Engineer: What surface does this minibinder cover?

Analyst: A patch of strands and loops on a bacterial transcobalamin-like C-terminal domain-containing protein, with aromatic rings amid small and polar residues. The structures and binding changes are all computed, with no measurement to confirm them.

Engineer: The target is: MANSVANQFVDWGSEFHNPPWQANDRIAIAPGVTTVFDLLTADGVSPALNPQWQGSGASLFITGLGGVEANQGGNGYWWVYFVNGQMSAVSCAVYTLQPGDSVAWDYKHYSSGLKQAVHPPLV

The 66-residue starting binder, our current lead, is: EVEERKRLGRRIVQRLWDSMPESDRPKLLEAIRHAKRVQGVSDEDDENFDMAAALQRILPYLIRNN

Predicted starting complex, target first:
């Protein structure tokens, strides 16, 4: 179990917010830590992450990370996540991790396209 | 409940719609149509469409296709 880890990188778009904030956590995959959502709430995660969400299961939607709200003040930026560099299209609560998965959360404008601030693999 | 979750999902998409300039709104409509196809519902079917579940499809679609 200790050899099965996932990496979690979180950055809310330093180009659009001041001060920028980042987290870079390595979290053991274990019973109870099997989904991308579990990484946000796991022991050992950066304390400043302070995840906020609504809904559950396939409808669980992240509404805040690091004190930065989704669509804060109507700004068009939303929290999205990438696994191994590929943007996911399912709730983080139903994405099952594989050992060595690298998860990056990014605060992206809906019009930004994939070319902006796509963080390289966080490993 | 399912109905409350759907209502909250519709509220989130409404806020996204309200924050968009008019020129971007057709892209949101296309993203919604895409999410409806994924759920197997027709473009006209709002009653059986689960907007809360669709949010996880809509946002990546907008980003990928903008």

Do the binder mutations leucine 16 to valine, alanine 52 to phenylalanine and arginine 64 to lysine strengthen or weaken binding?

Analyst: They are predicted to weaken it greatly. Leu16, in helix 1, lies against target Trp78 and Tyr110, while the other two only graze the target. No reliable bound structure emerges, so the cause stays open.

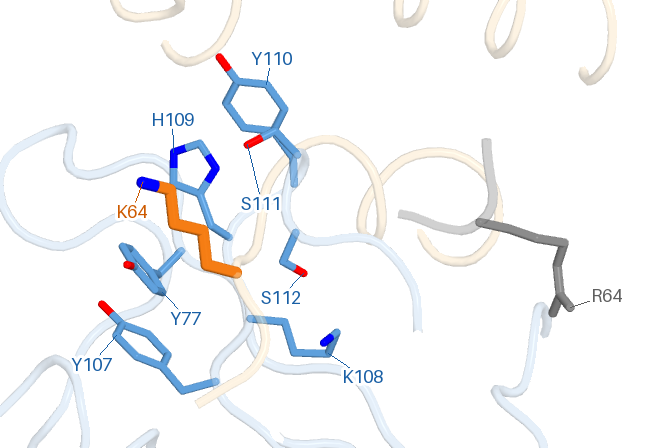
Arginine 64 to lysine, overlaid on the earlier pose near target Lys108 and Tyr110, with the old side chain gray, the new orange and the target blue. Only one of the repeated predictions is pictured each time, with dashes for its possible hydrogen bonds; a bond that most other predictions lack is treated as absent in the text.

Engineer: Is binding tighter or looser with arginine 57 to lysine and leucine 62 to valine?

Analyst: Far looser, in the prediction. These helix 3 residues meet target Ala89 and Tyr110, respectively. Shorter valine may miss the ring, but the mutant cannot be placed confidently.

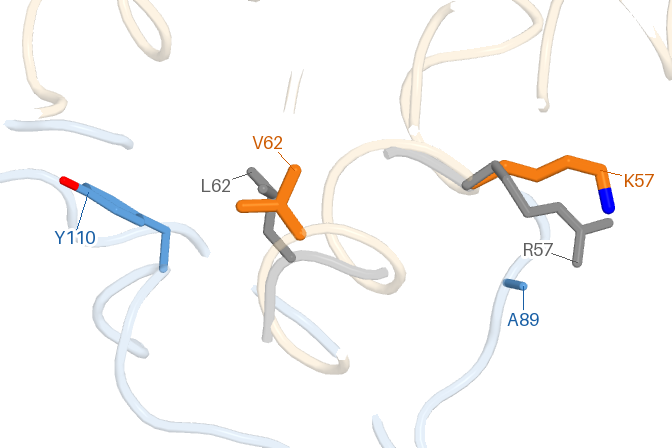
Arginine 57 to lysine and leucine 62 to valine, with target Ala89 and Tyr110.

Engineer: Would isoleucine 12 to leucine and leucine 59 to arginine hurt the grip?

Analyst: Yes, the expected loss is severe. Both original residues rest on target Phe61 and Trp78. Burying a charge there is plausibly costly, though no dependable pose shows it.

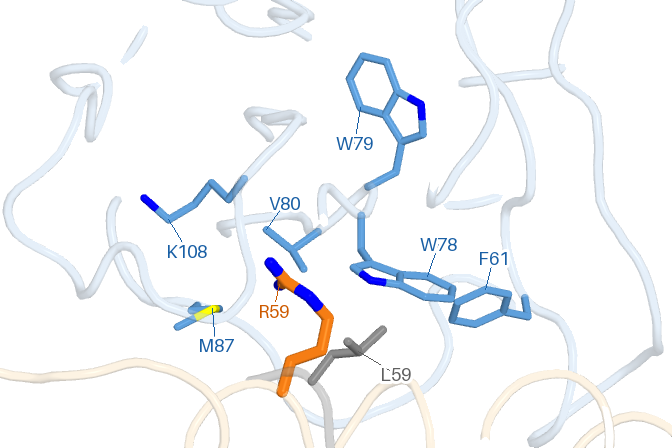
Leucine 59 to arginine, overlaid on the earlier pose near target Phe61 and Trp78.

Engineer: True or false: methionine 20 to isoleucine with aspartate 24 to phenylalanine favors binding.

Analyst: False; predicted binding falls sharply. Both original residues touch target Tyr110, and Asp24 forms a hydrogen bond that phenylalanine's side chain cannot. The mutant's placement is uncertain.

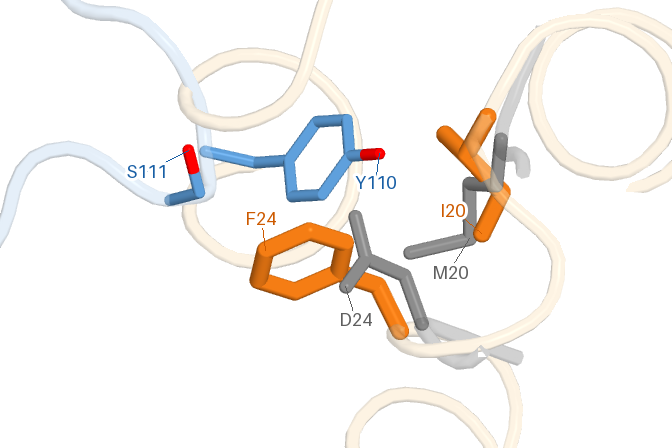
Methionine 20 to isoleucine and aspartate 24 to phenylalanine, overlaid on the earlier pose near target Tyr110.

Engineer: Could leucine 16 to isoleucine, isoleucine 63 to asparagine and asparagine 66 to tyrosine boost binding?

Analyst: No, they are predicted to reduce it greatly, leaving no convincing pose. Binder Ile63 nestles among target Val80, Met87, Lys108, Tyr110 and Gly113. Polar asparagine probably suits that largely greasy pocket poorly, though the other mutations may contribute.

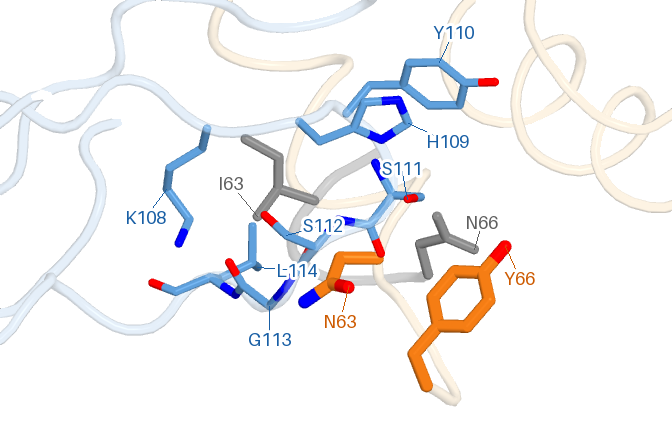
Isoleucine 63 to asparagine and asparagine 66 to tyrosine, with target Lys108 through Leu114.

Engineer: Is the mutant with leucine 16 to tyrosine, isoleucine 63 to alanine and arginine 64 to lysine worse at binding?

Analyst: Yes, far worse as modelled. Alanine may underfill that pocket and tyrosine may crowd target Trp78, but no trustworthy complex settles it.

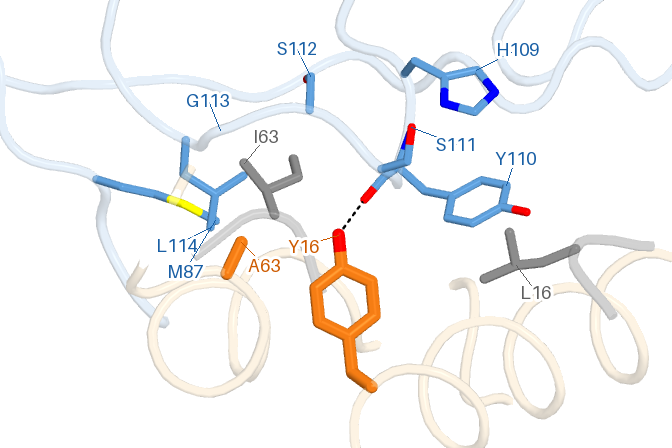
Isoleucine 63 to alanine and leucine 16 to tyrosine, with target Met87 and Tyr110.

Engineer: Do arginine 15 to alanine and alanine 53 to threonine strengthen or weaken binding?

Analyst: They are predicted to strengthen it, making this the current lead. Ala15 now brushes target Trp78, while position 53 still skims target Ala58 and Ser59. Binder Arg64 gains target Leu114, and binder Ser19 loses its packing against target Gly74. These small shifts don't clearly explain the gain.

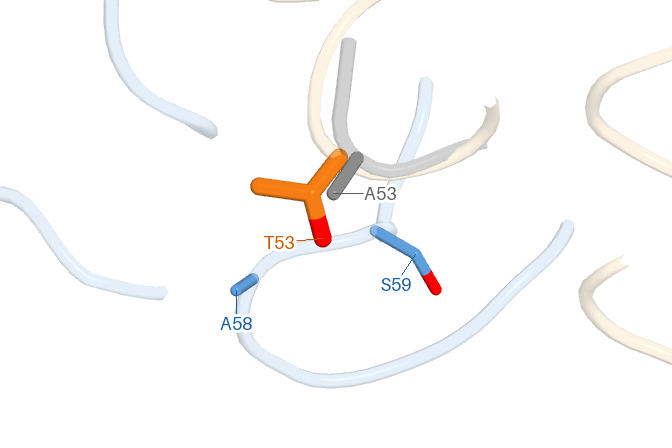
Alanine 53 to threonine, with target Ala58 and Ser59.

Engineer: Is binding tighter or looser with alanine 15 to leucine and isoleucine 63 to tryptophan?

Analyst: Much looser than the current lead, by prediction. Tryptophan may be too large for the pocket by target Val80 and Met87, although the new contacts are unresolved.

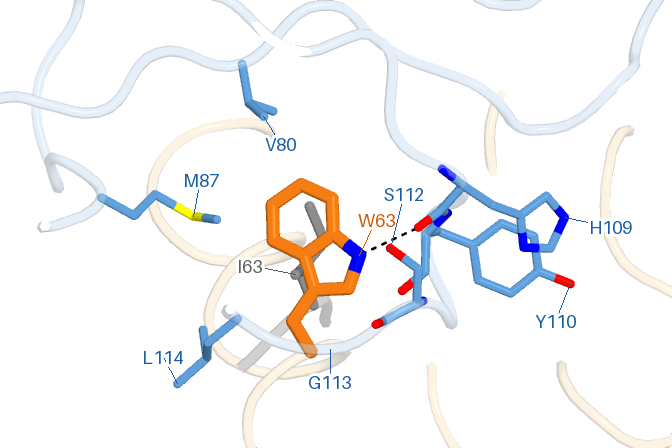
Isoleucine 63 to tryptophan, with target Val80, Met87 and Tyr110.

Engineer: Would isoleucine 12 to tyrosine and isoleucine 63 to tyrosine hurt the grip?

Analyst: Yes, computed binding is far weaker. Binder Tyr12 keeps target Trp78 but trades Phe61 for Gln54 and Thr63. Binder Tyr63 hydrogen-bonds to the backbone of target Lys108, yet binder Leu62 loses target Tyr110. The lost packing against rings may outweigh the additions.

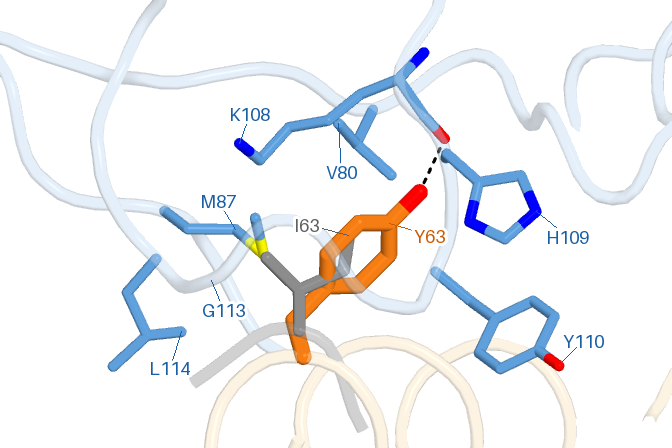
Isoleucine 63 to tyrosine, with target Val80, Met87 and Lys108.

Engineer: True or false: serine 19 to phenylalanine with leucine 62 to tyrosine favors binding.

Analyst: False; the pair is expected to disfavor it strongly. Binder Ser19 and Leu62 both border target Tyr110, where added rings may not fit. Without a credible pose, that remains a guess.

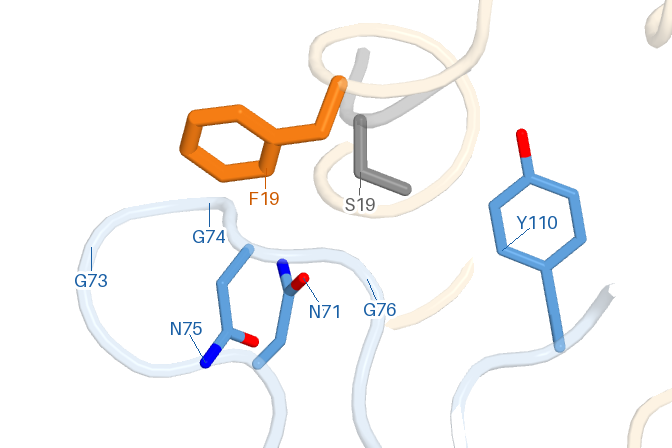
Serine 19 to phenylalanine, overlaid on the earlier pose near target Asn71, Gly74 and Tyr110.

Engineer: Could leucine 8 to phenylalanine and arginine 57 to lysine boost binding?

Analyst: No, predicted binding stays about level, so neither is kept. Phe8 reaches target Phe61 as well as Gln54, and Lys57 hydrogen-bonds to the backbone of target Ala89, without evident benefit.

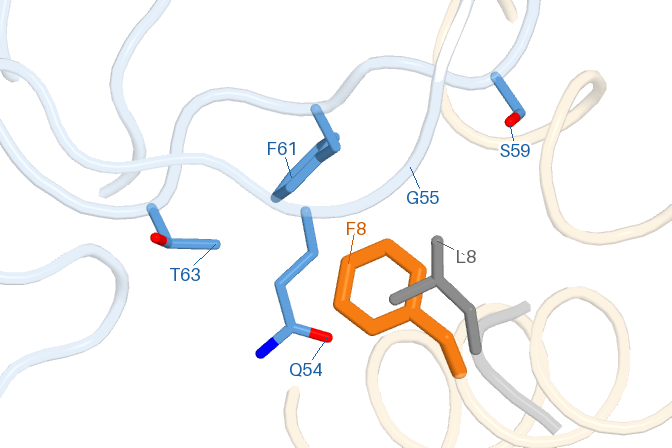
Leucine 8 to phenylalanine, with target Gln54 and Phe61.

Engineer: Is binding worse with leucine 16 to methionine, threonine 53 to alanine and leucine 55 to alanine?

Analyst: No, it is predicted to be better, and this becomes the current lead. Met16 keeps target Trp78 but releases Tyr110, and binder Ala15 takes over from Ile12 against that tryptophan. Positions 53 and 55 make little contact before or after. Flexible methionine and smaller neighbors may let the helices settle, but no mutation is isolated.

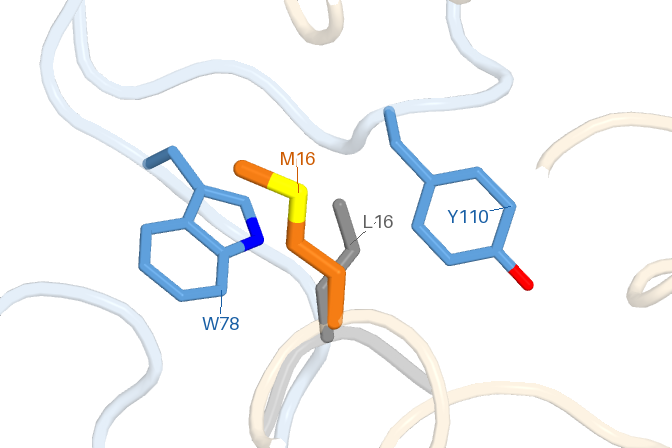
Leucine 16 to methionine, with target Trp78 and Tyr110.

Engineer: Do alanine 15 to asparagine and arginine 57 to isoleucine strengthen or weaken binding?

Analyst: They are predicted to weaken it. Polar Asn15 gives up alanine's contact with target Trp78, and Ile57 only skims target Ala89, where arginine sits snugly. Either loss could matter.

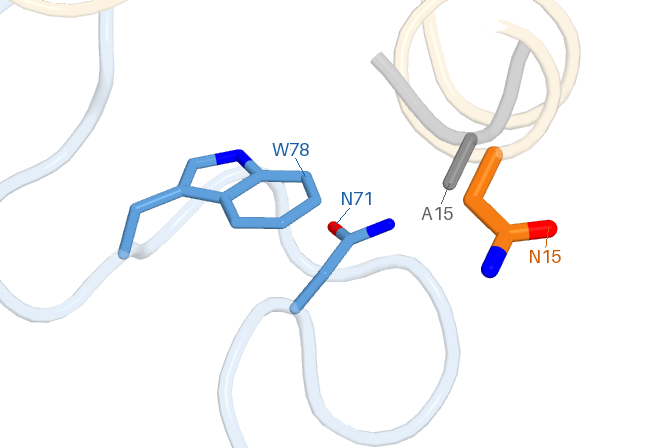
Alanine 15 to asparagine, with target Asn71 and Trp78.

Engineer: Is binding tighter or looser with glutamate 1 to serine, glutamate 44 to aspartate and alanine 52 to glycine?

Analyst: Neither; computed affinity roughly matches the current lead, which stays. Loop positions 1 and 44 make no lasting target contact, and position 52 only brushes the area around target Ser59 either way.

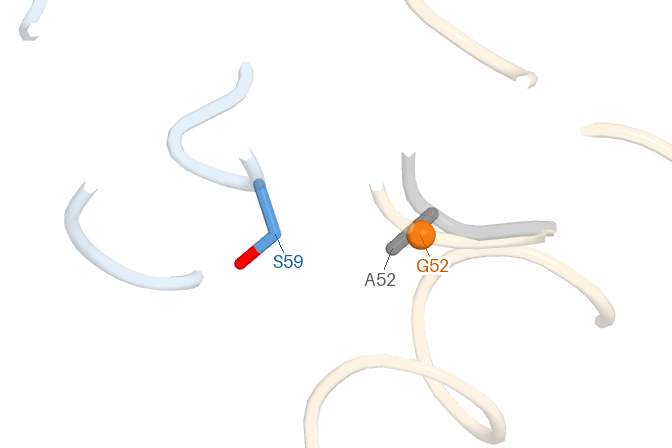
Alanine 52 to glycine, with target Ser59.

Engineer: Would isoleucine 12 to phenylalanine and proline 21 to isoleucine hurt the grip?

Analyst: Yes, modelled binding weakens. Phe12 keeps target Phe61, and Ile21 adds a backbone hydrogen bond to target Tyr110. However, that tyrosine loses its packing with binder Leu62 and its backbone bond to binder Ile63, suggesting that helix 3 is disturbed.

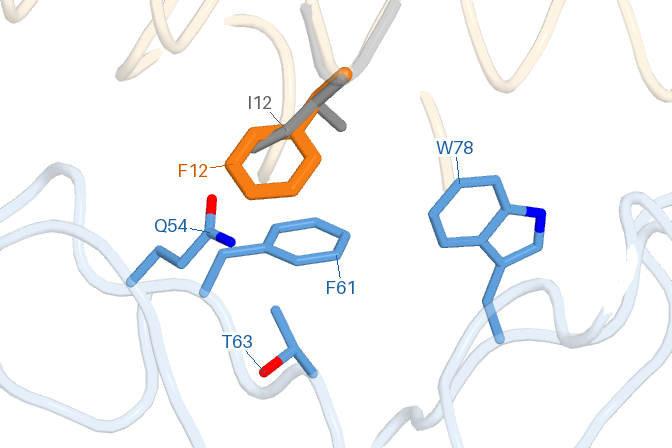
Isoleucine 12 to phenylalanine, with target Gln54, Phe61 and Thr63.

Engineer: True or false: isoleucine 12 to asparagine, serine 19 to threonine and proline 60 to phenylalanine favor binding.

Analyst: False; predicted binding is about unchanged, and the current lead stays. Asn12 and Thr19 gain hydrogen bonds to target Gln54 and Asn71, while Phe60 covers target Met87 and Ala89 as proline does. Losses elsewhere, including binder Ala15 against target Trp78, may offset the gains.

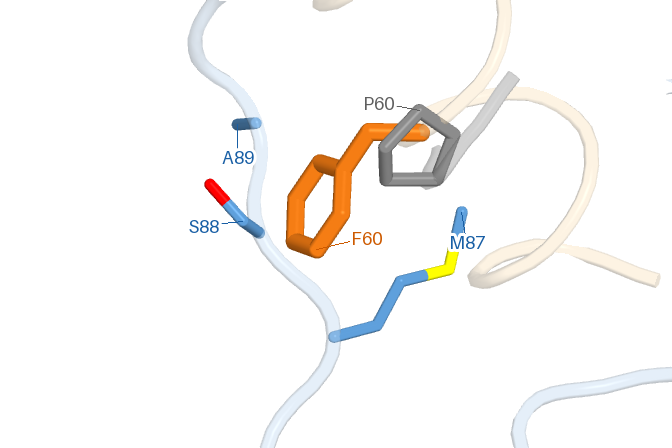
Proline 60 to phenylalanine, with target Met87 and Ala89.

Engineer: Could glutamate 1 to serine and proline 60 to alanine boost binding?

Analyst: Yes, the predicted boost is large, making this the current lead. Ala60 retains target Met87 and Ala89, while binder Ala53, Ala55 and Gln56 settle onto target Ala58, Phe61 and Ala89, respectively. Proline lacks the backbone hydrogen a helix uses for bonding, so replacing it with something small may relax helix 3. Ser1 makes no lasting contact, though its contribution isn't separated.

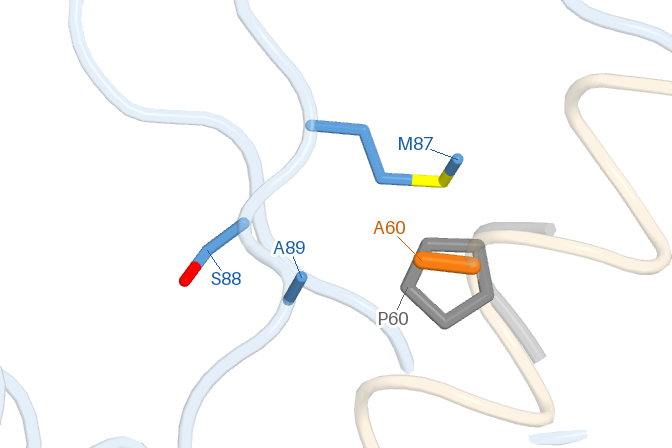
Proline 60 to alanine, with target Met87 and Ala89.

Engineer: Is binding worse with leucine 62 to phenylalanine and asparagine 66 to tyrosine?

Analyst: Yes, far worse by prediction. Phe62 still meets target Tyr110, but Tyr66 nearly loses target Ser111, and binder Ile63 loses target Val80 and Lys108. The larger rings may lever it partly out of its pocket.

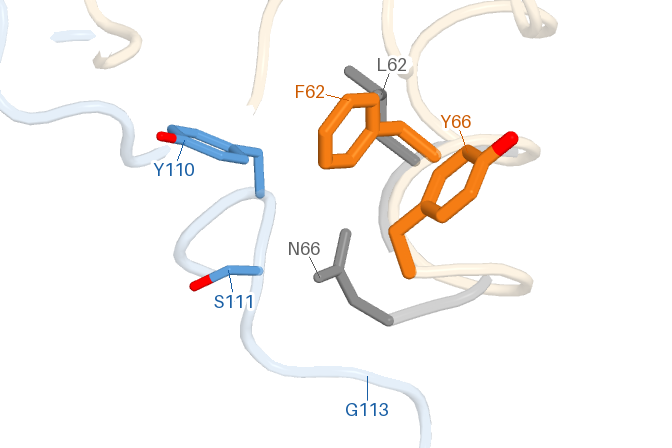
Leucine 62 to phenylalanine and asparagine 66 to tyrosine, with target Tyr110 and Ser111.

Engineer: Which design ranks best overall?

Analyst: The one combining glutamate 1 to serine, arginine 15 to alanine, leucine 16 to methionine, leucine 55 to alanine and proline 60 to alanine. It is predicted to bind far better than the start, with a confidently modelled interface.

Its sequence is: SVEERKRLGRRIVQAMWDSMPESDRPKLLEAIRHAKRVQGVSDEDDENFDMAAAAQRILAYLIRNN

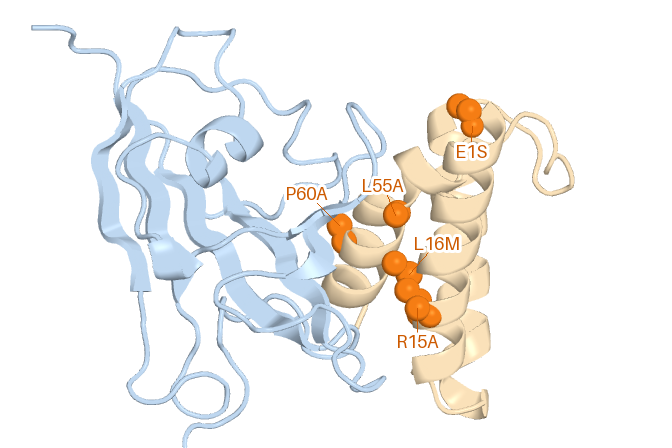
The final complex, with the target pale blue, the binder pale orange and side chains that differ from the start as orange spheres.

Engineer: What does this target want from a binder?

Analyst: The predictions favor nonpolar, nonaromatic side chains against its rings: binder Ile12 and Ala55 on target Phe61, and binder Ala15, Met16 and Leu59 on target Trp78. Binder Met20 and Leu62 flank target Tyr110, with binder Asp24 supplying a hydrogen bond. Helix 3 fares best with small, helix-friendly alanine at 60 and isoleucine at 63, filling the pocket by target Val80 and Met87.

Because the mutations come in groups, the cautions are tentative. The predictions favor avoiding proline at binder position 60, charge at 59, rings at 62, and tiny, polar or aromatic replacements at 63. Extra hydrogen bonds seem to offer little when existing packing is lost.